# An antibody Fv against an archaeal DUF2283 domain-containing protein

Target sequence: MENKNFSYDSYSDSLIIINRQENEIVRKNFEVGDIIFSLTGKGKIVGIEIREFSSFLESCNLDSKIAETLSSVEFIINVKKEAIFSVLKIGFLQGNVEVTKNIPLVMPLINQ

Starting antibody: VH: EVQLVESGPGLVKPSETLSLTCTVSRFGLSYFLLTWIRQPPGKGLEWIGGILGGALTEYSSWAKSRVTISVDTSKNQFSLKLSSVTAADTAVYYCARSGGSSSKDALLPGLWGQGTLVTVSS VL: DIQMTQSPSSLSASVGDRVTITCQSIKSSKDLYLGWYQQKPGKAPKLLIYEASSLQSGVPSRFSGSGSGTDFTLTISSLQPEDFATYYCAGADFDSYWITFGQGTKVEIK

Backbone model:
């Protein structure tokens, strides 16, 4: 947990996930709703921001308080045809027990 | 807690347009496949079509000529319009959503509305 | 469109029986997301099995799915009174977002 690839800011209610190497340069952003993907010039997704993350959790039928106890975050992406198939995998503490949830999402690759 | 609620007239005259709406959370319009399914009385489930990200639509082959699925982001709704109805269009109509904690599948719907009966009759 | 063919169309069984329902598709499972639904009278369908064999959360372990390619099976290992329902297979074609349901199998308790 000390070497995290993510941060959640409760003031802005934003979850940021970084998978960028030091020599990779963000060239463009791609938005679907309140999710922002940061891409290299070759189209590699190296960063993800989920705005209004507490509301996002509620829409997935999850407790929004999960955002305050995140222990791990992984955003798995498979681009197929004109869609982004993804799983947001979150770990969080419920008492002293770590719980993991997988949230499948599908988003269009259009109008960007 | 997310719920899907179908609404619209329960009675439609032949040759007119059947129009239904489904209220979803605003994130349901962006990150999940939203779909319409119908079930004629005593018969099986029939997929009508769906919409992804408020923009990308797909329809069953019979639906392409008569069906429009669209969204209204300001009202958190997606809609079904089925034109030129006949008695064969009498069915329970469901709206449904894939993904999230209610479905472990990104395409197959796991969250369903209660359904609304639409009768096509003079 | 994908065509999904279910068998049998109906069956009668006793509590405790092992029940098997089959589903055939035109397309291979490589391109097809296959699931199973349960529907009780007057209710919306409930997803039981996704990705052919994975159990949806909250579904009793007596339900299982198997199969690959074009042939898929739902098994109820020990039928319970609450399992009286109609069962549908459903396939999604990833390349076209098509969803297709089988014709249904009505399971009646003797």
């Amino acid at each position: 947990m000390e070497n995290k690839n993510f941060s959640y800011d409760s003031y802005s209610d934003s979850l940021i996930i970084i998978n960028r190497q030091e020599n990779e340069i963000v060239r463009k952003n791609f938005e679907v709703g309140d999710i922002i993907f940061s891409l290299t010039g070759k189209g590699k997704i190296v960063g993800i921001e989920i705005r209004e993350f507490s509301s996002f959790l509620e829409s997935c039928n999850l407790d929004s308080k999960i955002a305050e106890t995140l222990s791990s975050v992984e955003f798995i992406i498979n681009v197929k045809k004109e869609a982004i198939f993804s799983v947001l995998k979150i770990g969080f503490l419920q008492g002293n027990v770590e719980v993991t949830k997988n949230i499948p999402l599908v988003m269009p690759l259009i109008n960007q | 807690e997310v719920q899907l609620v179908e609404s619209g007239p329960g009675l439609v005259k032949p040759s007119e347009t059947l129009s239904l709406t489904c209220t979803v959370s605003r994130f349901g319009l962006s990150y999940f496949l939203l779909t319409w399914i119908r079930q004629p009385p005593g018969k099986g489930l029939e997929w009508i079509g769906g919409i992804l990200g408020g923009a990308l639509t797909e329809y069953s082959s019979w639906a392409k000529s008569r069906v429009t699925i669209s969204v209204d982001t300001s009202k958190n709704q997606f809609s079904l319009k089925l034109s030129s109805v006949t008695a064969a269009d009498t069915a329970v109509y469901y709206c449904a959503r894939s993904g999230g904690s209610s479905s472990k599948d990104a395409l197959l719907p796991g969250l369903w509305g209660q359904g609304t009966l639409v009768t096509v009759s003079s | 469109d994908i065509q999904m063919t279910q068998s049998p169309s109906s069956l009668s069984a006793s509590v405790g029986d092992r029940v098997t329902i089959t589903c055939q598709s035109i397309k291979s499972s490589k391109d097809l997301y296959l699931g199973w639904y349960q529907q009780k009278p007057g209710k919306a369908p409930k997803l039981l099995i996704y990705e052919a064999s994975s159990l949806q959360s909250g579904v009793p372990s007596r339900f299982s799915g198997s199969g690959s390619g074009t042939d898929f099976t739902l098994t109820i290992s020990s039928l319970q009174p609450e399992d009286f329902a109609t069962y549908y297979c459903a396939g999604a074609d990833f390349d076209s977002y098509w969803i297709t349901f089988g014709q249904g199998t009505k399971v009646e308790i003797k």

The site on this archaeal DUF2283 domain-containing protein includes a helix bearing S55 to C60, the loop through N61 and L62, a strand running through P104 to M107, and a patch around E82 and F85. CDR-H1 of the antibody meets the helix and strand, CDR-H3 reaches C60, N61 and P104, and CDR-L3 lies against F85.

Antibody residues are labelled VH or VL and numbered sequentially along each chain; unlabelled residues belong to the target. All structures and binding outcomes here are predictions, with no measured affinities behind them. Each mutant is built on and compared with the reference, the best design so far.

## VH A55W and L56K

In CDR-H2, VH A55 grazes I110 and N111, while VH L56 rests against E82. With both replaced, the antibody is predicted to bind worse. The tryptophan lies against P108 and I110, and the lysine touches P108 and forms a salt bridge with E82. These contacts do not explain the loss, and neither mutation can be blamed alone.

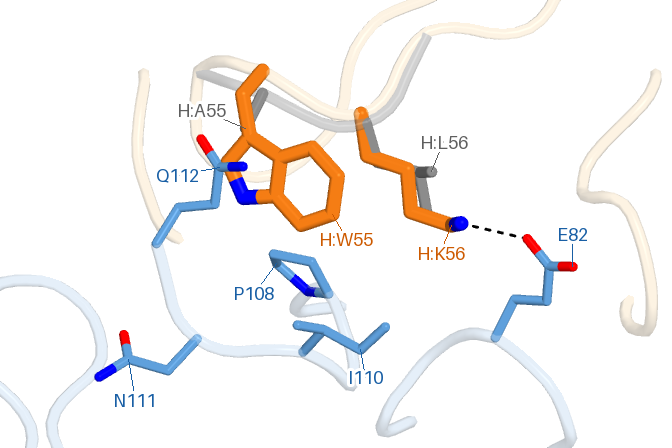
VH A55W and L56K near E82, P108 and I110, with old side chains gray, new ones orange and target residues blue. Dashes in these pictures mark polar contacts in a single prediction; only those that persist from model to model count as bonds in the text.

## VH F32Y

The ring of VH F32, in CDR-H1, contacts C60 and L105. Adding a hydroxyl makes the modelled interaction much weaker, and no reliable binding arrangement emerges. This nonpolar spot probably offers the hydroxyl neither room nor a hydrogen-bond partner.

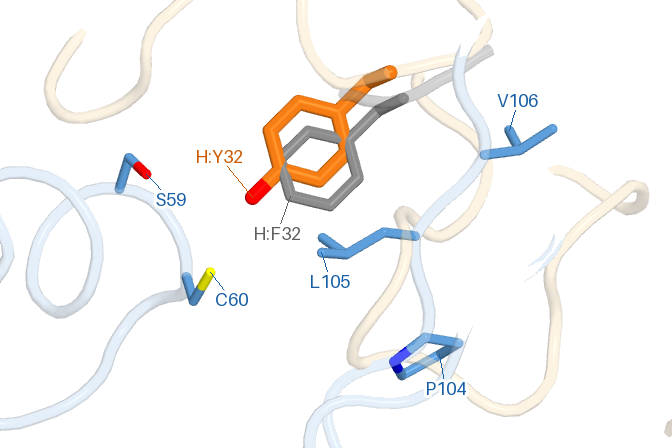
VH F32Y laid onto the reference pose, near C60, L105 and V106.

## VH S98K

VH S98, in CDR-H3, has no consistent contact with the target. The lysine mutant is predicted to bind far worse, and its position on the target is uncertain. A long, charged side chain may crowd the base of the loop and disturb the residues that do make contact.

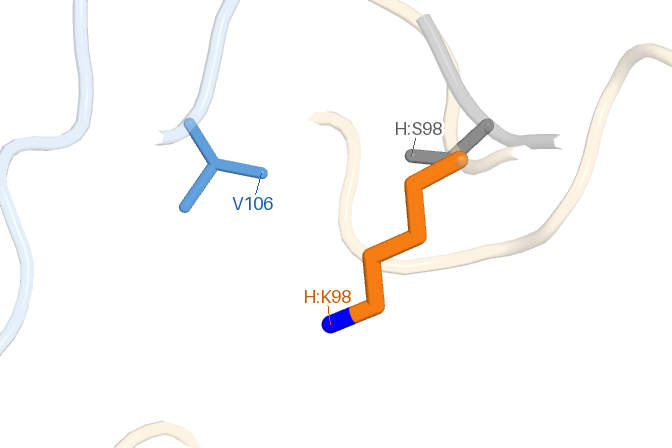
VH S98K laid onto the reference pose, with V106.

## VH L52F and L107P

VH L52 in CDR-H2 touches V106, and VH L107 in CDR-H3 touches F85. Predicted binding falls sharply when both change, leaving no dependable model of the complex. Phenylalanine may be too bulky, or proline may distort CDR-H3; the pair does not separate these possibilities.

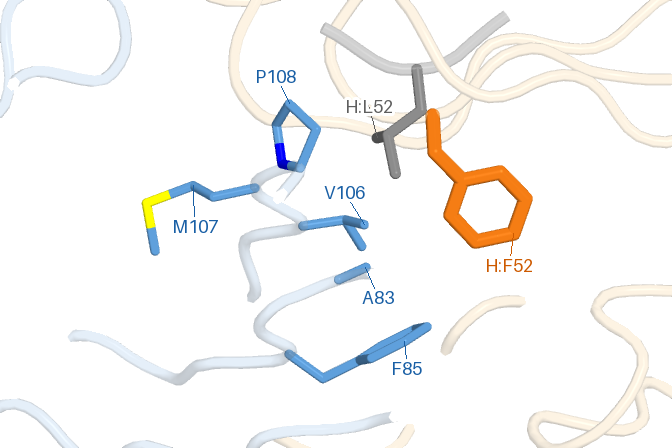
VH L52F near A83, F85 and V106.

## VH L33F

VH L33 of CDR-H1 only brushes V106. Phenylalanine here leaves the modelled interaction about the same, so the reference stands. The ring also makes only marginal contact with V106. Elsewhere, VH L56 reaches P108 and VH A106 reaches V106, while VH G100 loses its backbone hydrogen bond to P104. These shifts may offset each other.

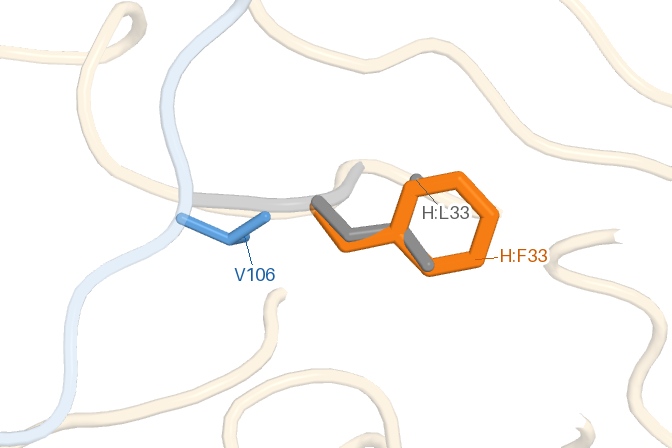
VH L33F beside V106.

## VH F27W and L33D

Both positions lie in CDR-H1, where VH F27 leans on S55 and VH L33 skims V106. This mutant is predicted to bind much worse and has no well-defined placement. Tryptophan may not fit beside the helix, or aspartate may be costly where leucine and phenylalanine are both accepted. Either could be responsible.

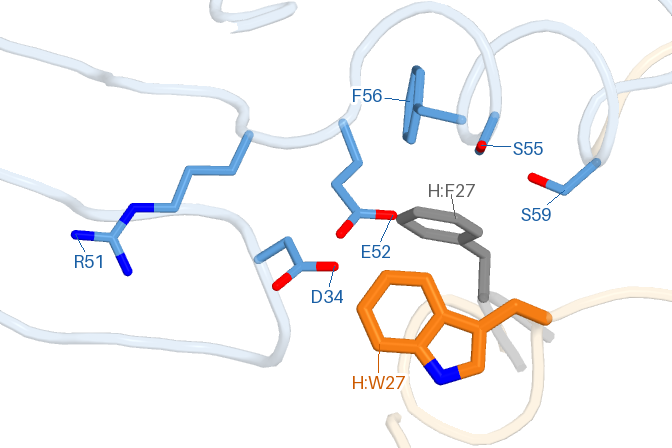
VH F27W laid onto the reference pose, near D34, S55 and F56.

## VH S98R

Arginine now replaces VH S98, which makes no lasting target contact. The modelled interaction gets far weaker, with no trustworthy pose. Together with the lysine result, this suggests that the position cannot house a long, positive side chain, though size and charge remain entangled.

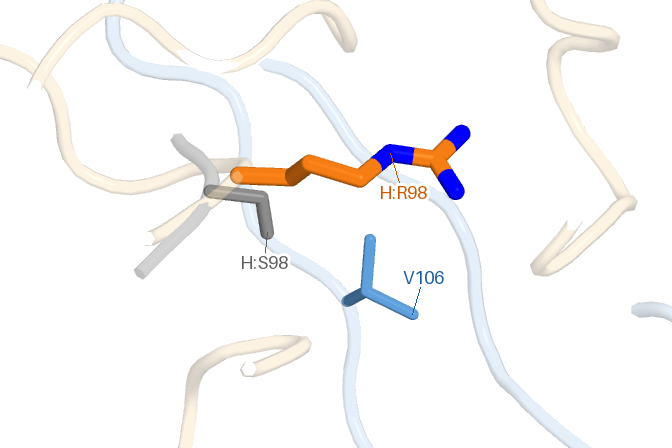
VH S98R with V106.

## VH S101I

VH S101 of CDR-H3 hydrogen-bonds to the backbone of C60 and N61 and touches L62. With isoleucine, the antibody is predicted to bind far worse, and the complex cannot be modelled with confidence. A nonpolar side chain that branches close to its own backbone probably suits this polar end of the helix poorly.

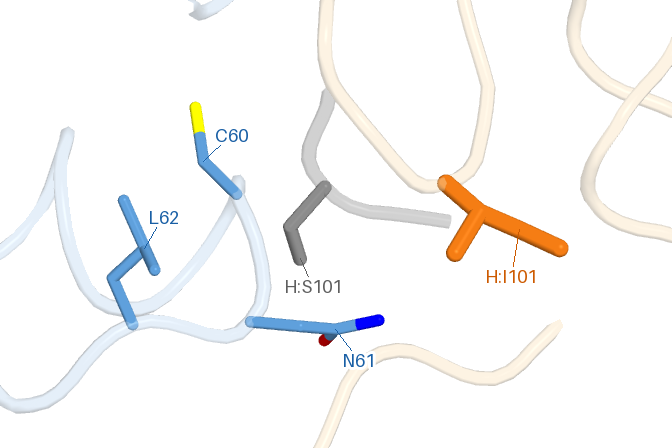
VH S101I laid onto the reference pose, near C60, N61 and L62.

## VH F27Y

This mutation adds a hydroxyl to the VH F27 ring, which sits against S55. The modelled interaction gets stronger, and the mutant becomes the reference. Tyrosine keeps the S55 contact and gains a hydrogen bond to D34. VH R26 also comes against E58 and S59, and VL D31 against K80. The same hydroxyl that is so costly at VH 32 probably helps here because a carboxylate is within reach.

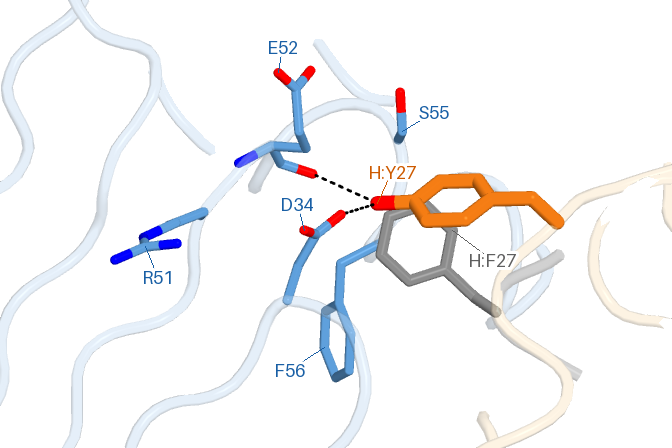
VH F27Y near D34 and S55, with the old binder laid onto the new pose.

## VH S101V and D105T

In CDR-H3, VH S101 hydrogen-bonds to the C60 backbone and touches L62, while VH D105 grazes P104. Changing both gives much weaker predicted binding and an unresolved pose. Valine shares isoleucine's branching and lack of polarity, making it a plausible cause, but the threonine may contribute too.

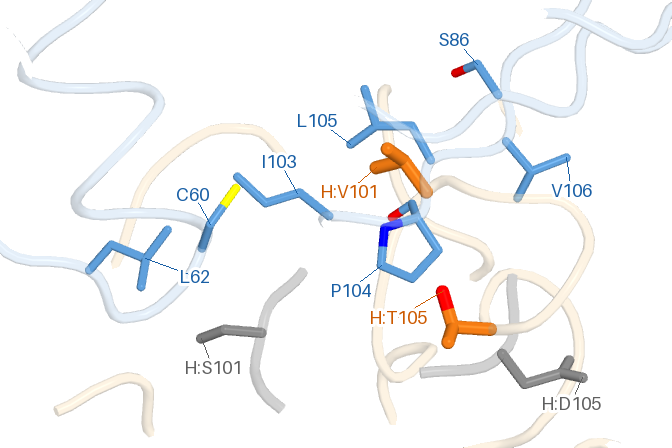
VH S101V and D105T laid onto the reference pose, near C60, L62 and P104.

## VL D95P

VL D95, in CDR-L3, makes only glancing contact with K81. The proline mutant is predicted to bind worse. Proline sits more closely against K81, but VL F94 loses its contact with that lysine and VL D31 loses K80. A stiffer loop, or the removal of negative charge near these lysines, may account for the decline.

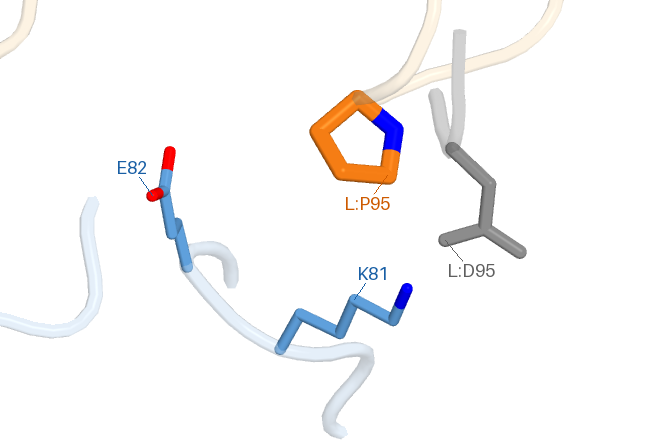
VL D95P beside K81 and E82.

## VH S101N

Asparagine replaces VH S101, which is hydrogen-bonded to the C60 backbone and adjoins L62. The antibody is predicted to bind better, and this mutant is the new reference. Asparagine keeps the backbone-to-backbone bond with C60 and lies against both N61 and L62. The serine's side-chain bond to C60 disappears, as do the contacts of VL D31 with K80 and VL F94 with K81. Unlike isoleucine and valine, asparagine is polar and branches farther from the backbone, which may let it add contact without straining the loop.

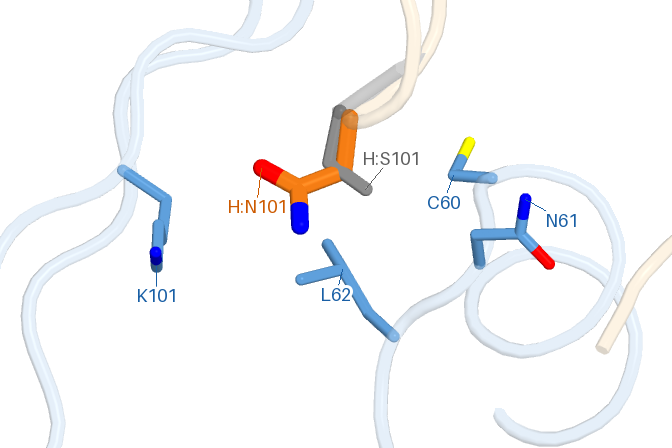
VH S101N near C60, N61 and L62.

## VH L56Y and S102D

VH L56 in CDR-H2 rests against E82, and VH S102 in CDR-H3 hydrogen-bonds to N61. With both mutations the modelled interaction gets stronger, and both are carried forward. Tyrosine retains the E82 contact, while aspartate keeps a hydrogen bond to N61 and fits more closely against it. VH L52 gains A83 and F85, the VH Y27 backbone bonds to S59, and VL F94 loses A83. A snugger fit may explain the gain, but neither mutation can take the credit alone.

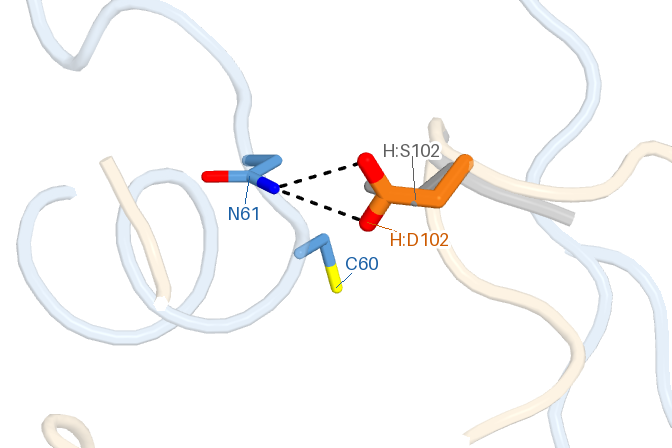
VH S102D beside C60 and N61.

## VH R26E and F32K

In CDR-H1, VH R26 lies along E58 and S59 and forms a salt bridge with E58. VH F32 contacts C60 and shares a backbone hydrogen bond with V106. The double mutant is predicted to bind far worse, with no credible binding geometry. Glutamate would face a like charge at E58, and lysine would bring charge into a nonpolar spot. Either or both could be at fault.

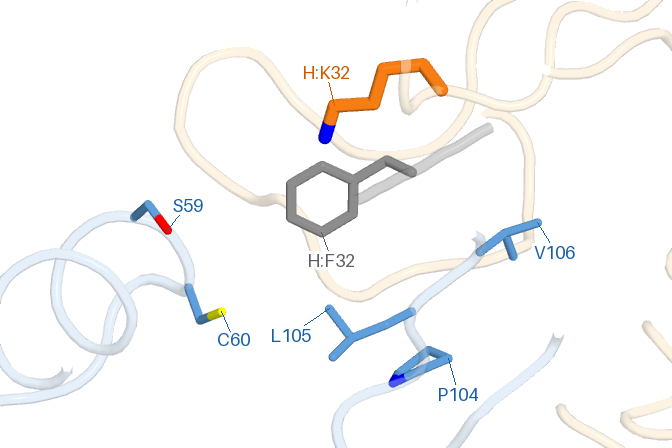
VH F32K near C60, L105 and V106.

## The resulting antibody and its site

The best design carries VH F27Y, L56Y, S101N and S102D, with VL unchanged. It is predicted to bind far better than the starting antibody, and its interface is modelled with confidence.

Final antibody: VH: EVQLVESGPGLVKPSETLSLTCTVSRYGLSYFLLTWIRQPPGKGLEWIGGILGGAYTEYSSWAKSRVTISVDTSKNQFSLKLSSVTAADTAVYYCARSGGNDSKDALLPGLWGQGTLVTVSS VL: DIQMTQSPSSLSASVGDRVTITCQSIKSSKDLYLGWYQQKPGKAPKLLIYEASSLQSGVPSRFSGSGSGTDFTLTISSLQPEDFATYYCAGADFDSYWITFGQGTKVEIK

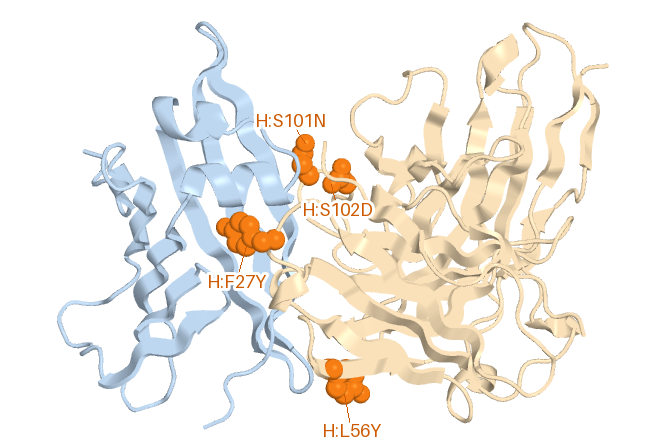
The whole final complex, with the target pale blue, the antibody pale orange and side chains that differ from the start as orange spheres.

The predictions favor an aromatic CDR-H1: tyrosine at VH 27 to reach D34, and phenylalanine at VH 32 against C60. VH Y31, never varied, contacts I35, F56 and M107 and bonds to the V106 backbone. Along the helix, VH R26 pairs with E58 and VH R97 bonds to the S59 backbone.

Around N61, the models favor compact polar side chains, with asparagine at VH 101 and aspartate at VH 102, the latter tested only alongside tyrosine at VH 56. F85 is covered by hydrophobic and aromatic residues, including VH L52, VH L107, VL F94 and VL Y97.

The predictions argue against tyrosine at VH 32, lysine or arginine at VH 98, branched nonpolar residues at VH 101, and proline at VL 95. Added bulk or a new salt bridge does not ensure better predicted binding. Polar groups appear to help most where the target offers a partner and the existing fit is preserved.